A histidine sits on one helix of the DUF2623 domain-containing protein from Gammaproteobacteria, offering a ring that can either pack against a partner or hydrogen-bond to it. It shares the site considered here with leucines, phenylalanines, a tryptophan and several polar residues, and its partner is a helical minibinder of 92 residues. All structures and changes in binding described below are computed by a model, and none is measured.

The target sequence is MENHFGKGLMAGLQASYADTATHAANFCADYERGFVLGYSHRMFEKTGDRQLSAWEAGILTRRYGLERDWVMDFFKEGNSSTAQRYFMAGYRLES

The starting binder is MNKKEIKKKLKDLKKAEKKIKKHLKKKLTLEEAIKEAKEIAKEYLALVGELDEENAKVIQYVIEKIAQGKVKVVAKFLKLVIEADIKAAKAK

Modelled complex:
Amino acid sequence: MENHFGKGLMAGLQASYADTATHAANFCADYERGFVLGYSHRMFEKTGDRQLSAWEAGILTRRYGLERDWVMDFFKEGNSSTAQRYFMAGYRLES
Amino acid sequence: MNKKEIKKKLKDLKKAEKKIKKHLKKKLTLEEAIKEAKEIAKEYLALVGELDEENAKVIQYVIEKIAQGKVKVVAKFLKLVIEADIKAAKAK
């Protein structure tokens, strides 16, 4: 059985940009969840800006029609909600 | 894989899932967290074998980043990958 989340995660960790049309037409939700988290982490590694990476994850979560709370939960930092607030800002902007 | 092999793999994946979930809840020093997360990742890598090369690449990435001290983020990735394998195994 293929692990579509894992494949999406690797693709996102290696991606230079996020493709909206291809994701909507050709990939399952498990793959897309992996891609969003991998791409967000790659952005954080590249920029050092965790809030910006959470914001981008919110945009992509909305764009791909993914379950918001599942993805947003990844950005919980102990008792801090700062990254989750940036996630929500991106999510609302894309709507 | 036959039905018996799938059941054995599912049992072992559930053990790995329990370990990583427990790991994420523990209050560990950085050194303890790195050591424990590495052991869990190696156990998971042994379970996936050569059958899913893409997942093996994800786990190698996880091990490398744990060694560099990015333990919590990478442990969360490992947990999510293990959960996805359990979901896939239950579909059989």

At the outset, helix 4 of the binder lays V73 against that histidine, target H41, and sets F77, L80 and V81 on a hydrophobic surface formed by target F5, L9, L37, W70 and F74. Helix 3 runs past target N3, K7, M10 and L13. Each mutant is made from, and compared with, the best design so far, called the baseline.

The first mutant, V74Y, is predicted to bind far more tightly than the starting design. The valine, on helix 4, has no stable partner, whereas the tyrosine reaches target H41 and rests against it. Binder D85 loses its hold on target N3, so the benefit of placing a second ring beside the histidine appears to outweigh that cost. V74Y enters the baseline.

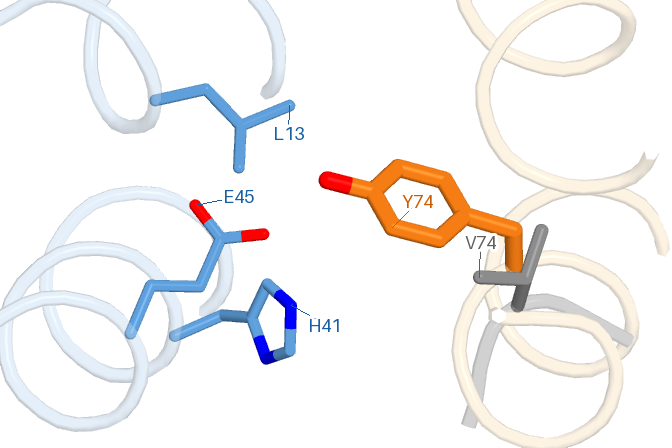
The V74Y swap with target L13, H41 and E45, showing the old side chain in gray, the new one in orange and target residues in blue. Here and below, any dashes link polar atoms that lie close in one sampled model; a bond that most other predictions lack is treated as absent in the text.

Combining F77W with K92L ranks far worse. Binder F77 lies among target L9, L37, H41 and F74; tryptophan adds L13 and G38 but gives up L37. At the binder's C terminus, L92 finds target M1, while elsewhere a salt bridge from binder K70 to target E45 breaks. The larger ring may sit poorly in this pocket, although the two swaps cannot be separated.

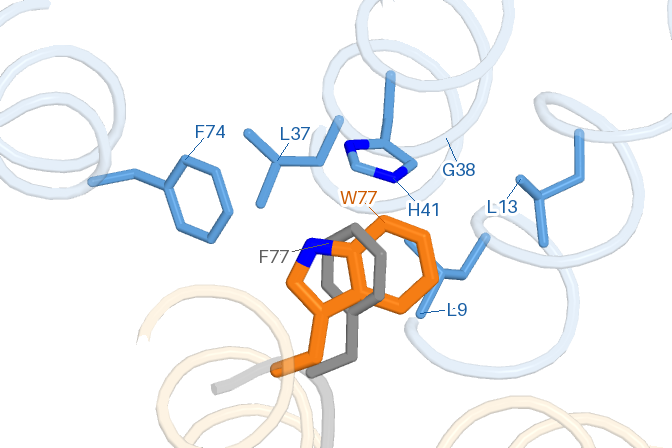
The F77W swap among target L9, L13, L37, G38, H41 and F74.

L80N is predicted to weaken binding. Leucine at this helix 4 position touches an aromatic cluster on the target, made of F5, W70 and F74. Asparagine retains only F5 and forms a hydrogen bond to target R33. That polar bond probably cannot repay the loss of hydrophobic packing.

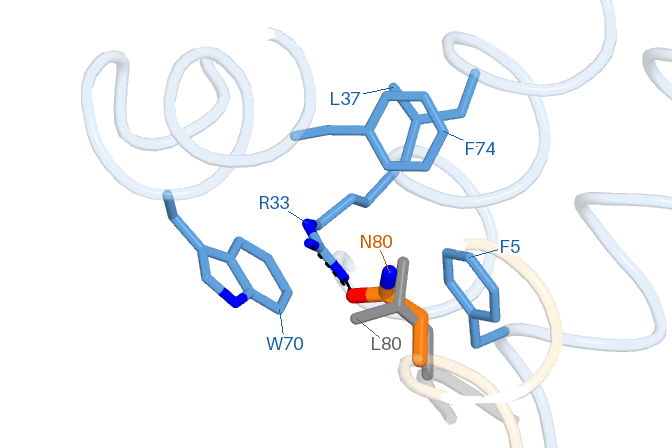
The L80N swap with target F5, R33, L37, W70 and F74.

The double mutant carrying D52L and Y74R comes out far behind in the prediction. In the baseline, the binder's loop residue D52 only grazes target E2 and N3, while its Y74 leans on H41. The mutant cannot be placed reliably on the target, so its contacts are unknown. Removal of the tyrosine is a plausible cause, but this pair alone does not establish it.

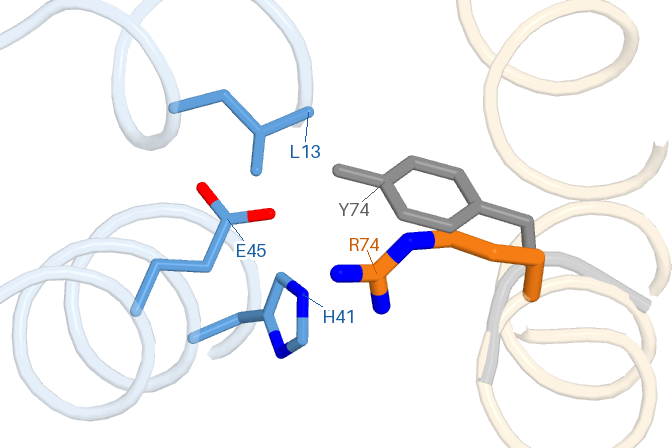
The Y74R swap, with the mutant laid onto the baseline's pose, beside target L13, H41 and E45.

E54D together with L80A is inferior by the score. On helix 3, the shorter aspartate preserves both the packing and the salt bridge with target K7. Alanine at binder position 80 still meets target F5 and W70 but no longer reaches F74. The contacts therefore point to the trimmed leucine as the likelier cause.

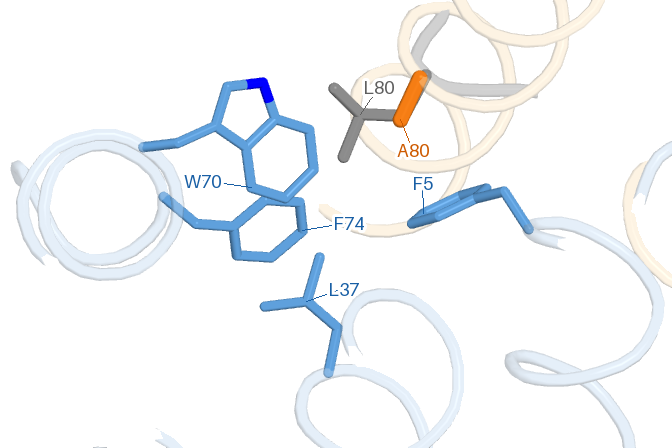
The L80A swap facing target F5, L37, W70 and F74.

A tyrosine at the same position, L80Y, also ranks worse. It keeps all the leucine's aromatic partners and adds target L37, but binder F77 loses that same L37 and binder A84 comes away from target F5. The bulkier side chain seems to gain its extra contact at the expense of its neighbours.

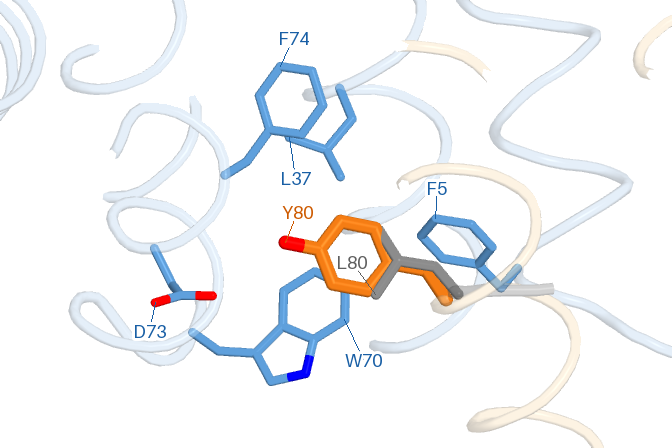
The L80Y swap with target F5, L37, W70, D73 and F74.

With L80G, the binder is predicted to bind more weakly. Lacking a side chain, glycine merely brushes target F5 and leaves W70 and F74 untouched; it also tends to destabilize helices. The hydrogen bond from binder D85 to target N3 returns, as in each mutant at position 80 above, without rescuing the design. Leucine stays, apparently because both its size and its nonpolar character fit.

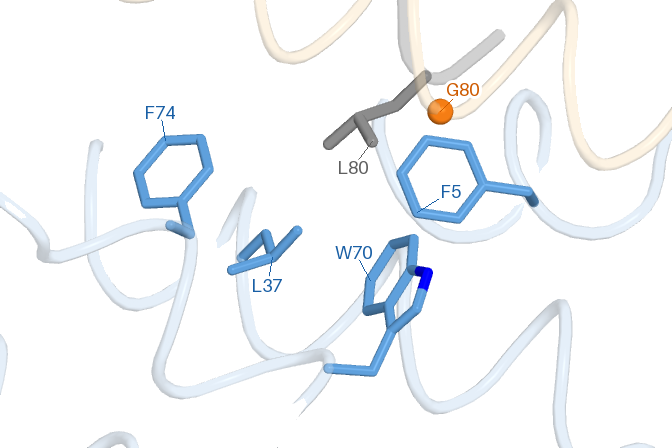
The L80G swap opposite target F5, L37, W70 and F74.

One residue along helix 4, V81F comes out behind in the prediction. Phenylalanine keeps the valine's backbone hydrogen bond to target N3 and its contact with F5, and spreads onto N3 and G6. Binder N55 and D85 gain hydrogen bonds to N3, but binder Y61 parts from target L13. The mostly richer contacts do not readily explain the result, though the rigid ring may be awkward to accommodate.

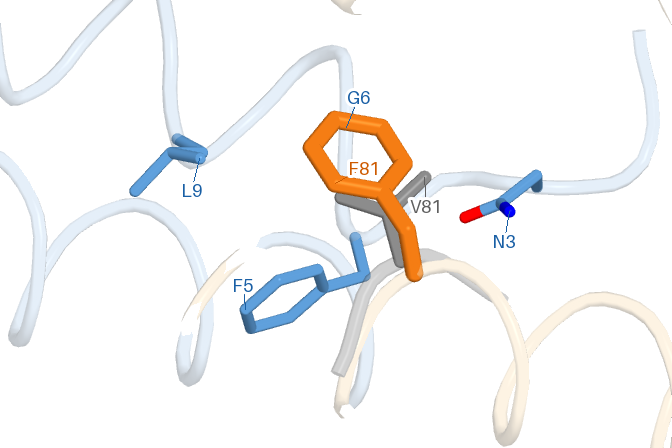
The V81F swap beside target N3, F5, G6 and L9.

E54A leaves predicted binding about the same. Alanine still touches target K7 but cannot form the glutamate's salt bridge. That ion pair seems to contribute little, as is common where water competes for charged groups. The baseline retains E54.

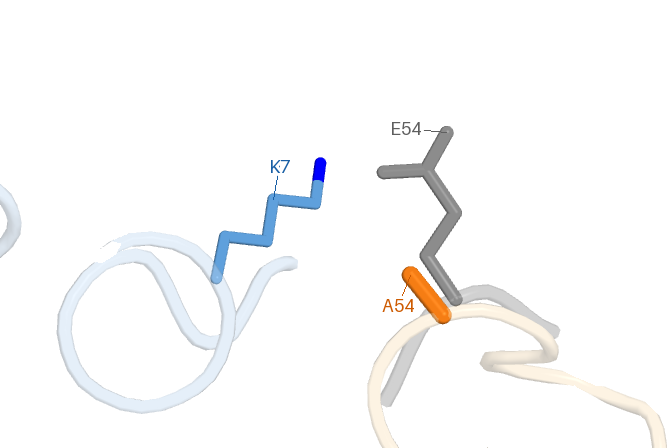
The E54A swap next to target K7.

V81L is predicted to strengthen binding. Leucine preserves the backbone hydrogen bond to target N3 and the packing on F5, and extends to L9. Binder D85 re-engages N3, although binder V58 and A84 lose target G6 and F5, respectively. Set beside the phenylalanine result, this suggests that the position suits a modestly longer, flexible aliphatic chain. V81L joins V74Y in the baseline.

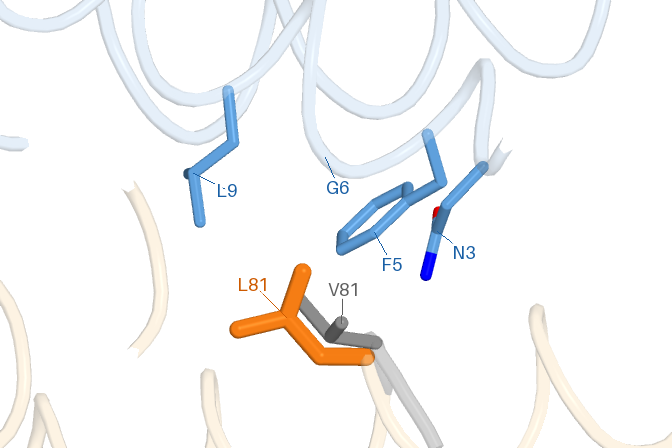
The V81L swap beside target N3, F5, G6 and L9.

Against this baseline, F77V is far inferior by the score. Where phenylalanine spans target L9, L37, H41 and F74, valine reaches only F74. New contacts elsewhere, including a salt bridge from binder K65 to target E45, do not compensate for what is probably a cavity in the middle of the interface.

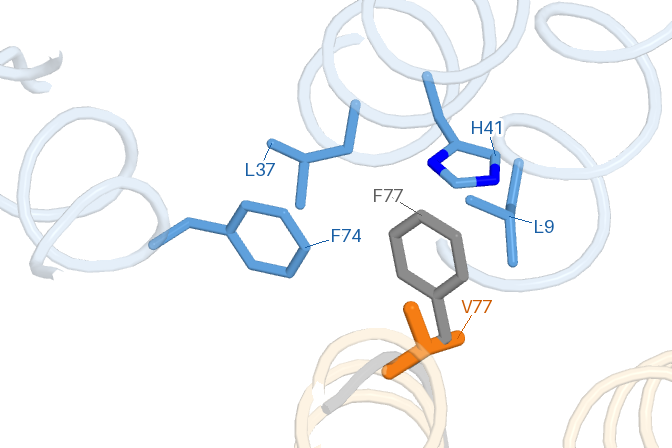
The F77V swap among target L9, L37, H41 and F74.

The adjacent swaps V73D and Y74K are predicted to weaken binding greatly. Both original side chains rest on target H41, and neither charged replacement finds a lasting partner. The binder shifts on the target, its Y61 losing M10 and its F77 losing L37. Uncharged packing around the histidine may help to hold the whole pose, although the share of each swap is unknown.

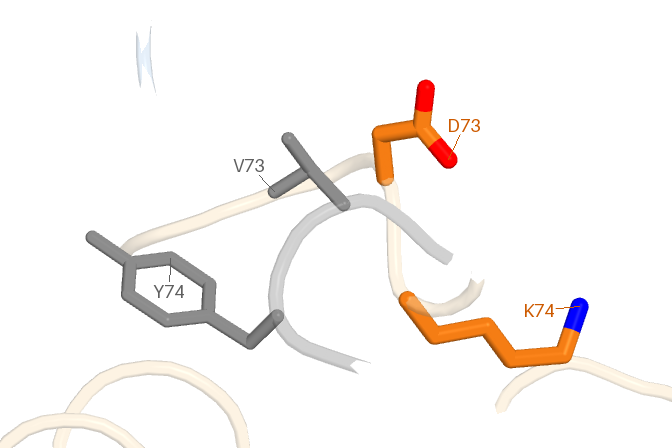
The V73D and Y74K swaps, with the old binder laid onto the new pose and no target residue near enough to draw.

Y74R on its own ranks far worse. Arginine makes no persistent contact in place of the tyrosine's packing on target H41, and the salt bridge between binder K70 and target E45 disappears. This swap is thus enough for a large penalty without D52L. Length alone evidently does not replace the aromatic ring.

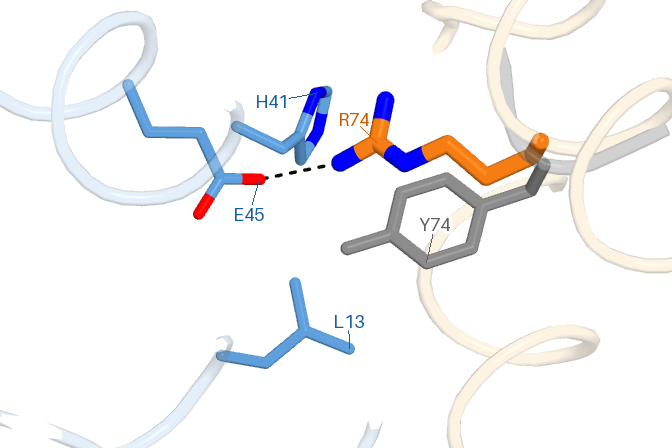
The Y74R swap with target L13, H41 and E45.

The mutant pairing F77Y with D85S is predicted to bind more weakly. Tyrosine keeps target L9, H41 and F74, but trades packing on L37 for a hydrogen bond to its backbone. Further along helix 4, serine maintains the hydrogen bond to target N3 without the aspartate's packing. Either a hydroxyl in a hydrophobic pocket or the smaller residue at position 85 could be responsible.

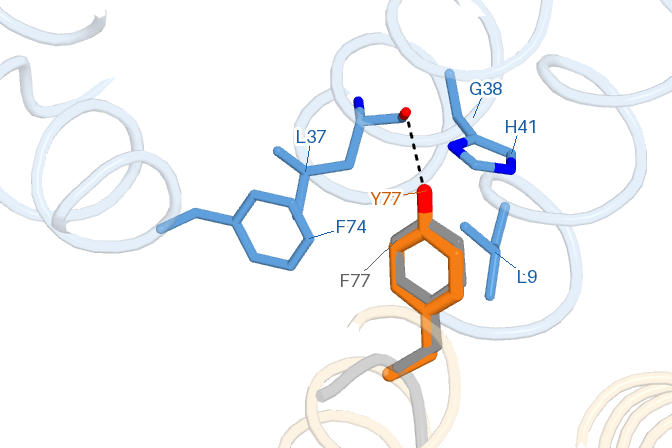
The F77Y swap among target L9, L37, G38, H41 and F74.

F77H falls far behind in the prediction. The smaller, more polar ring still meets target L9, H41 and F74 but misses L37, and binder N55 slips off target N3. Tryptophan, valine, tyrosine and histidine all forfeit the packing on L37, which suggests that phenylalanine matches this pocket in both shape and polarity.

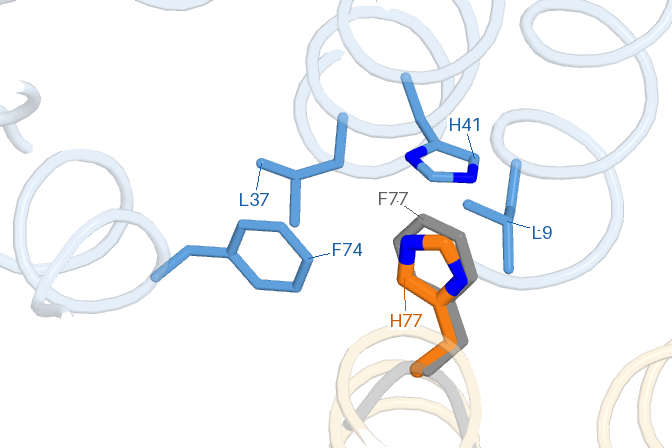
The F77H swap with target L9, L37, H41 and F74.

Y61H combined with K92M is superior by the score. On helix 3, histidine keeps the tyrosine's contact with target M10 and releases L13. At the C terminus, methionine settles against target M1, where lysine had no regular partner. Binder D85 also gains M1, and binder V58 recovers target G6. Hydrophobic pairing of the chain ends is an attractive explanation, but neither swap is tested alone. Both pass into the baseline.

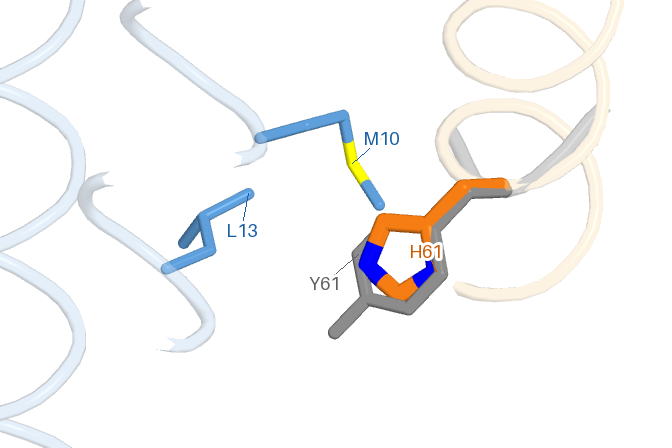
The Y61H swap near target M10 and L13.

N55H ranks level with the new baseline. The histidine, on helix 3, lies against target N3 as asparagine does and adds a hydrogen bond to it. That bond may simply replace one to water, for little net gain, and the swap is not kept.

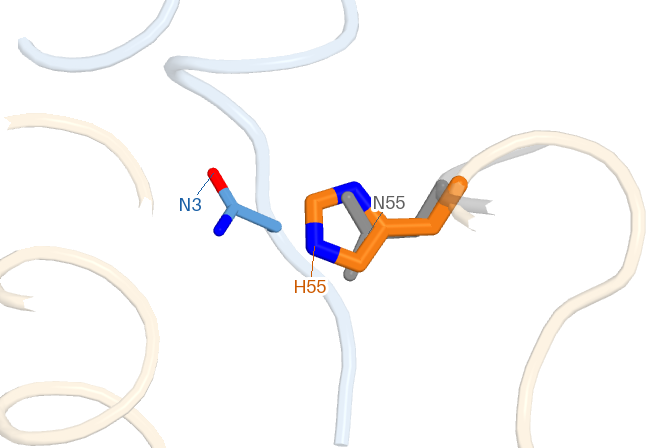
The N55H swap next to target N3.

L51E makes no appreciable difference to predicted binding. Leucine and glutamate alike only skim target M1 from helix 2. Binder K9 picks up M1 while binder L81 loses target L9. The position seems peripheral enough to tolerate a charge, and L51 remains.

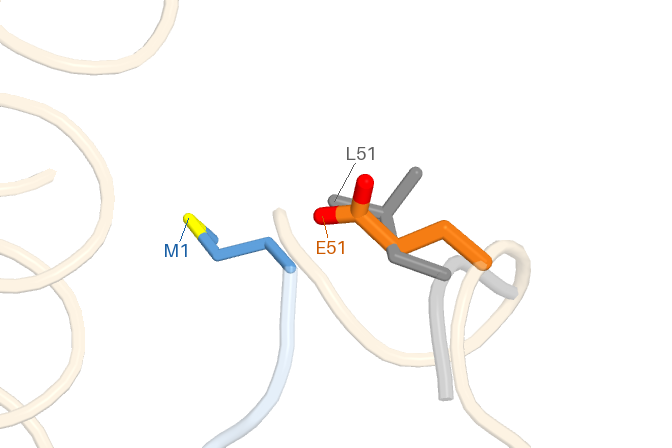
The L51E swap near target M1.

Together, Y44S and A88H are predicted to weaken binding. Serine removes a glancing contact between helix 2 and target N3. On helix 4, histidine lies against N3 where alanine lay against target M1, and binder D85 loses its packing on both. The larger residue may crowd this corner, though a contribution from Y44S cannot be excluded. Neither swap is retained.

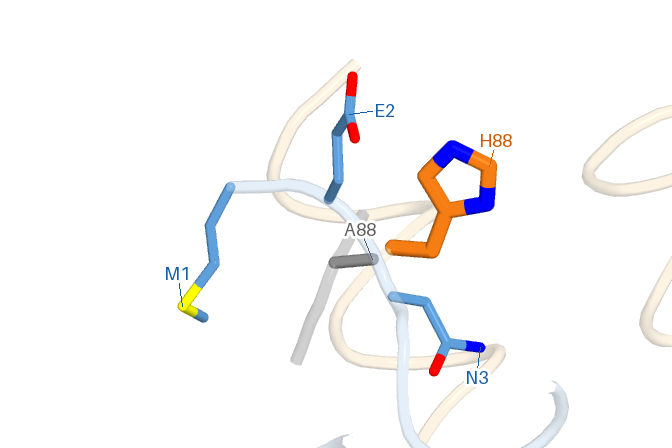
The A88H swap with target M1, E2 and N3.

The best design overall carries V74Y, V81L, Y61H and K92M. It ranks far better than the starting binder, and its interface is predicted with confidence.

Its sequence is MNKKEIKKKLKDLKKAEKKIKKHLKKKLTLEEAIKEAKEIAKEYLALVGELDEENAKVIQHVIEKIAQGKVKVYAKFLKLLIEADIKAAKAM

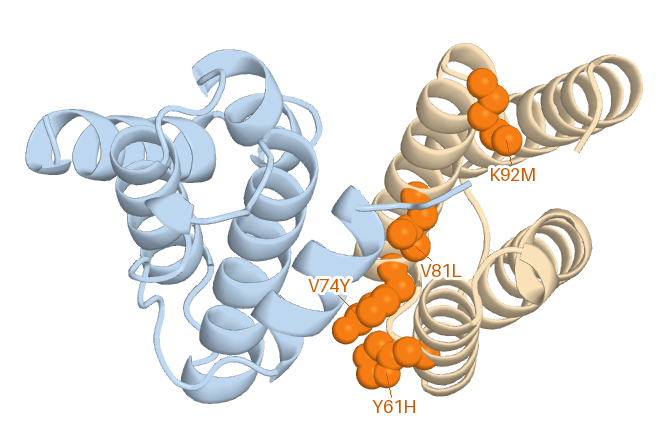
The whole final complex, with the target in pale blue, the binder in pale orange and the side chains that differ from the start as orange spheres.

The predictions favor a binder whose helix 4 carries the interface with closely fitted, largely hydrophobic side chains. Binder position 74 does best with tyrosine, which joins V73 against target H41. Position 77 calls for phenylalanine, spanning target L9, L37, H41 and F74. Leucine is preferred both at position 80, against target F5, W70 and F74, and at position 81, where it reaches F5 and L9. Outside this core, histidine at 61 and methionine at 92 are favored as a pair, facing target M10 and M1.

Polar contacts surround the core, including those from binder K76 to the target backbone and from binder D85 to target N3, but removing the salt bridge at binder position 54 or adding a hydrogen bond at 55 changes little. The predictions disfavor charged residues in place of the packing on target H41, smaller, more polar or bulkier replacements at binder positions 77 and 80, and phenylalanine at 81. On this surface, the fit of a side chain appears to matter more than how many target residues it touches.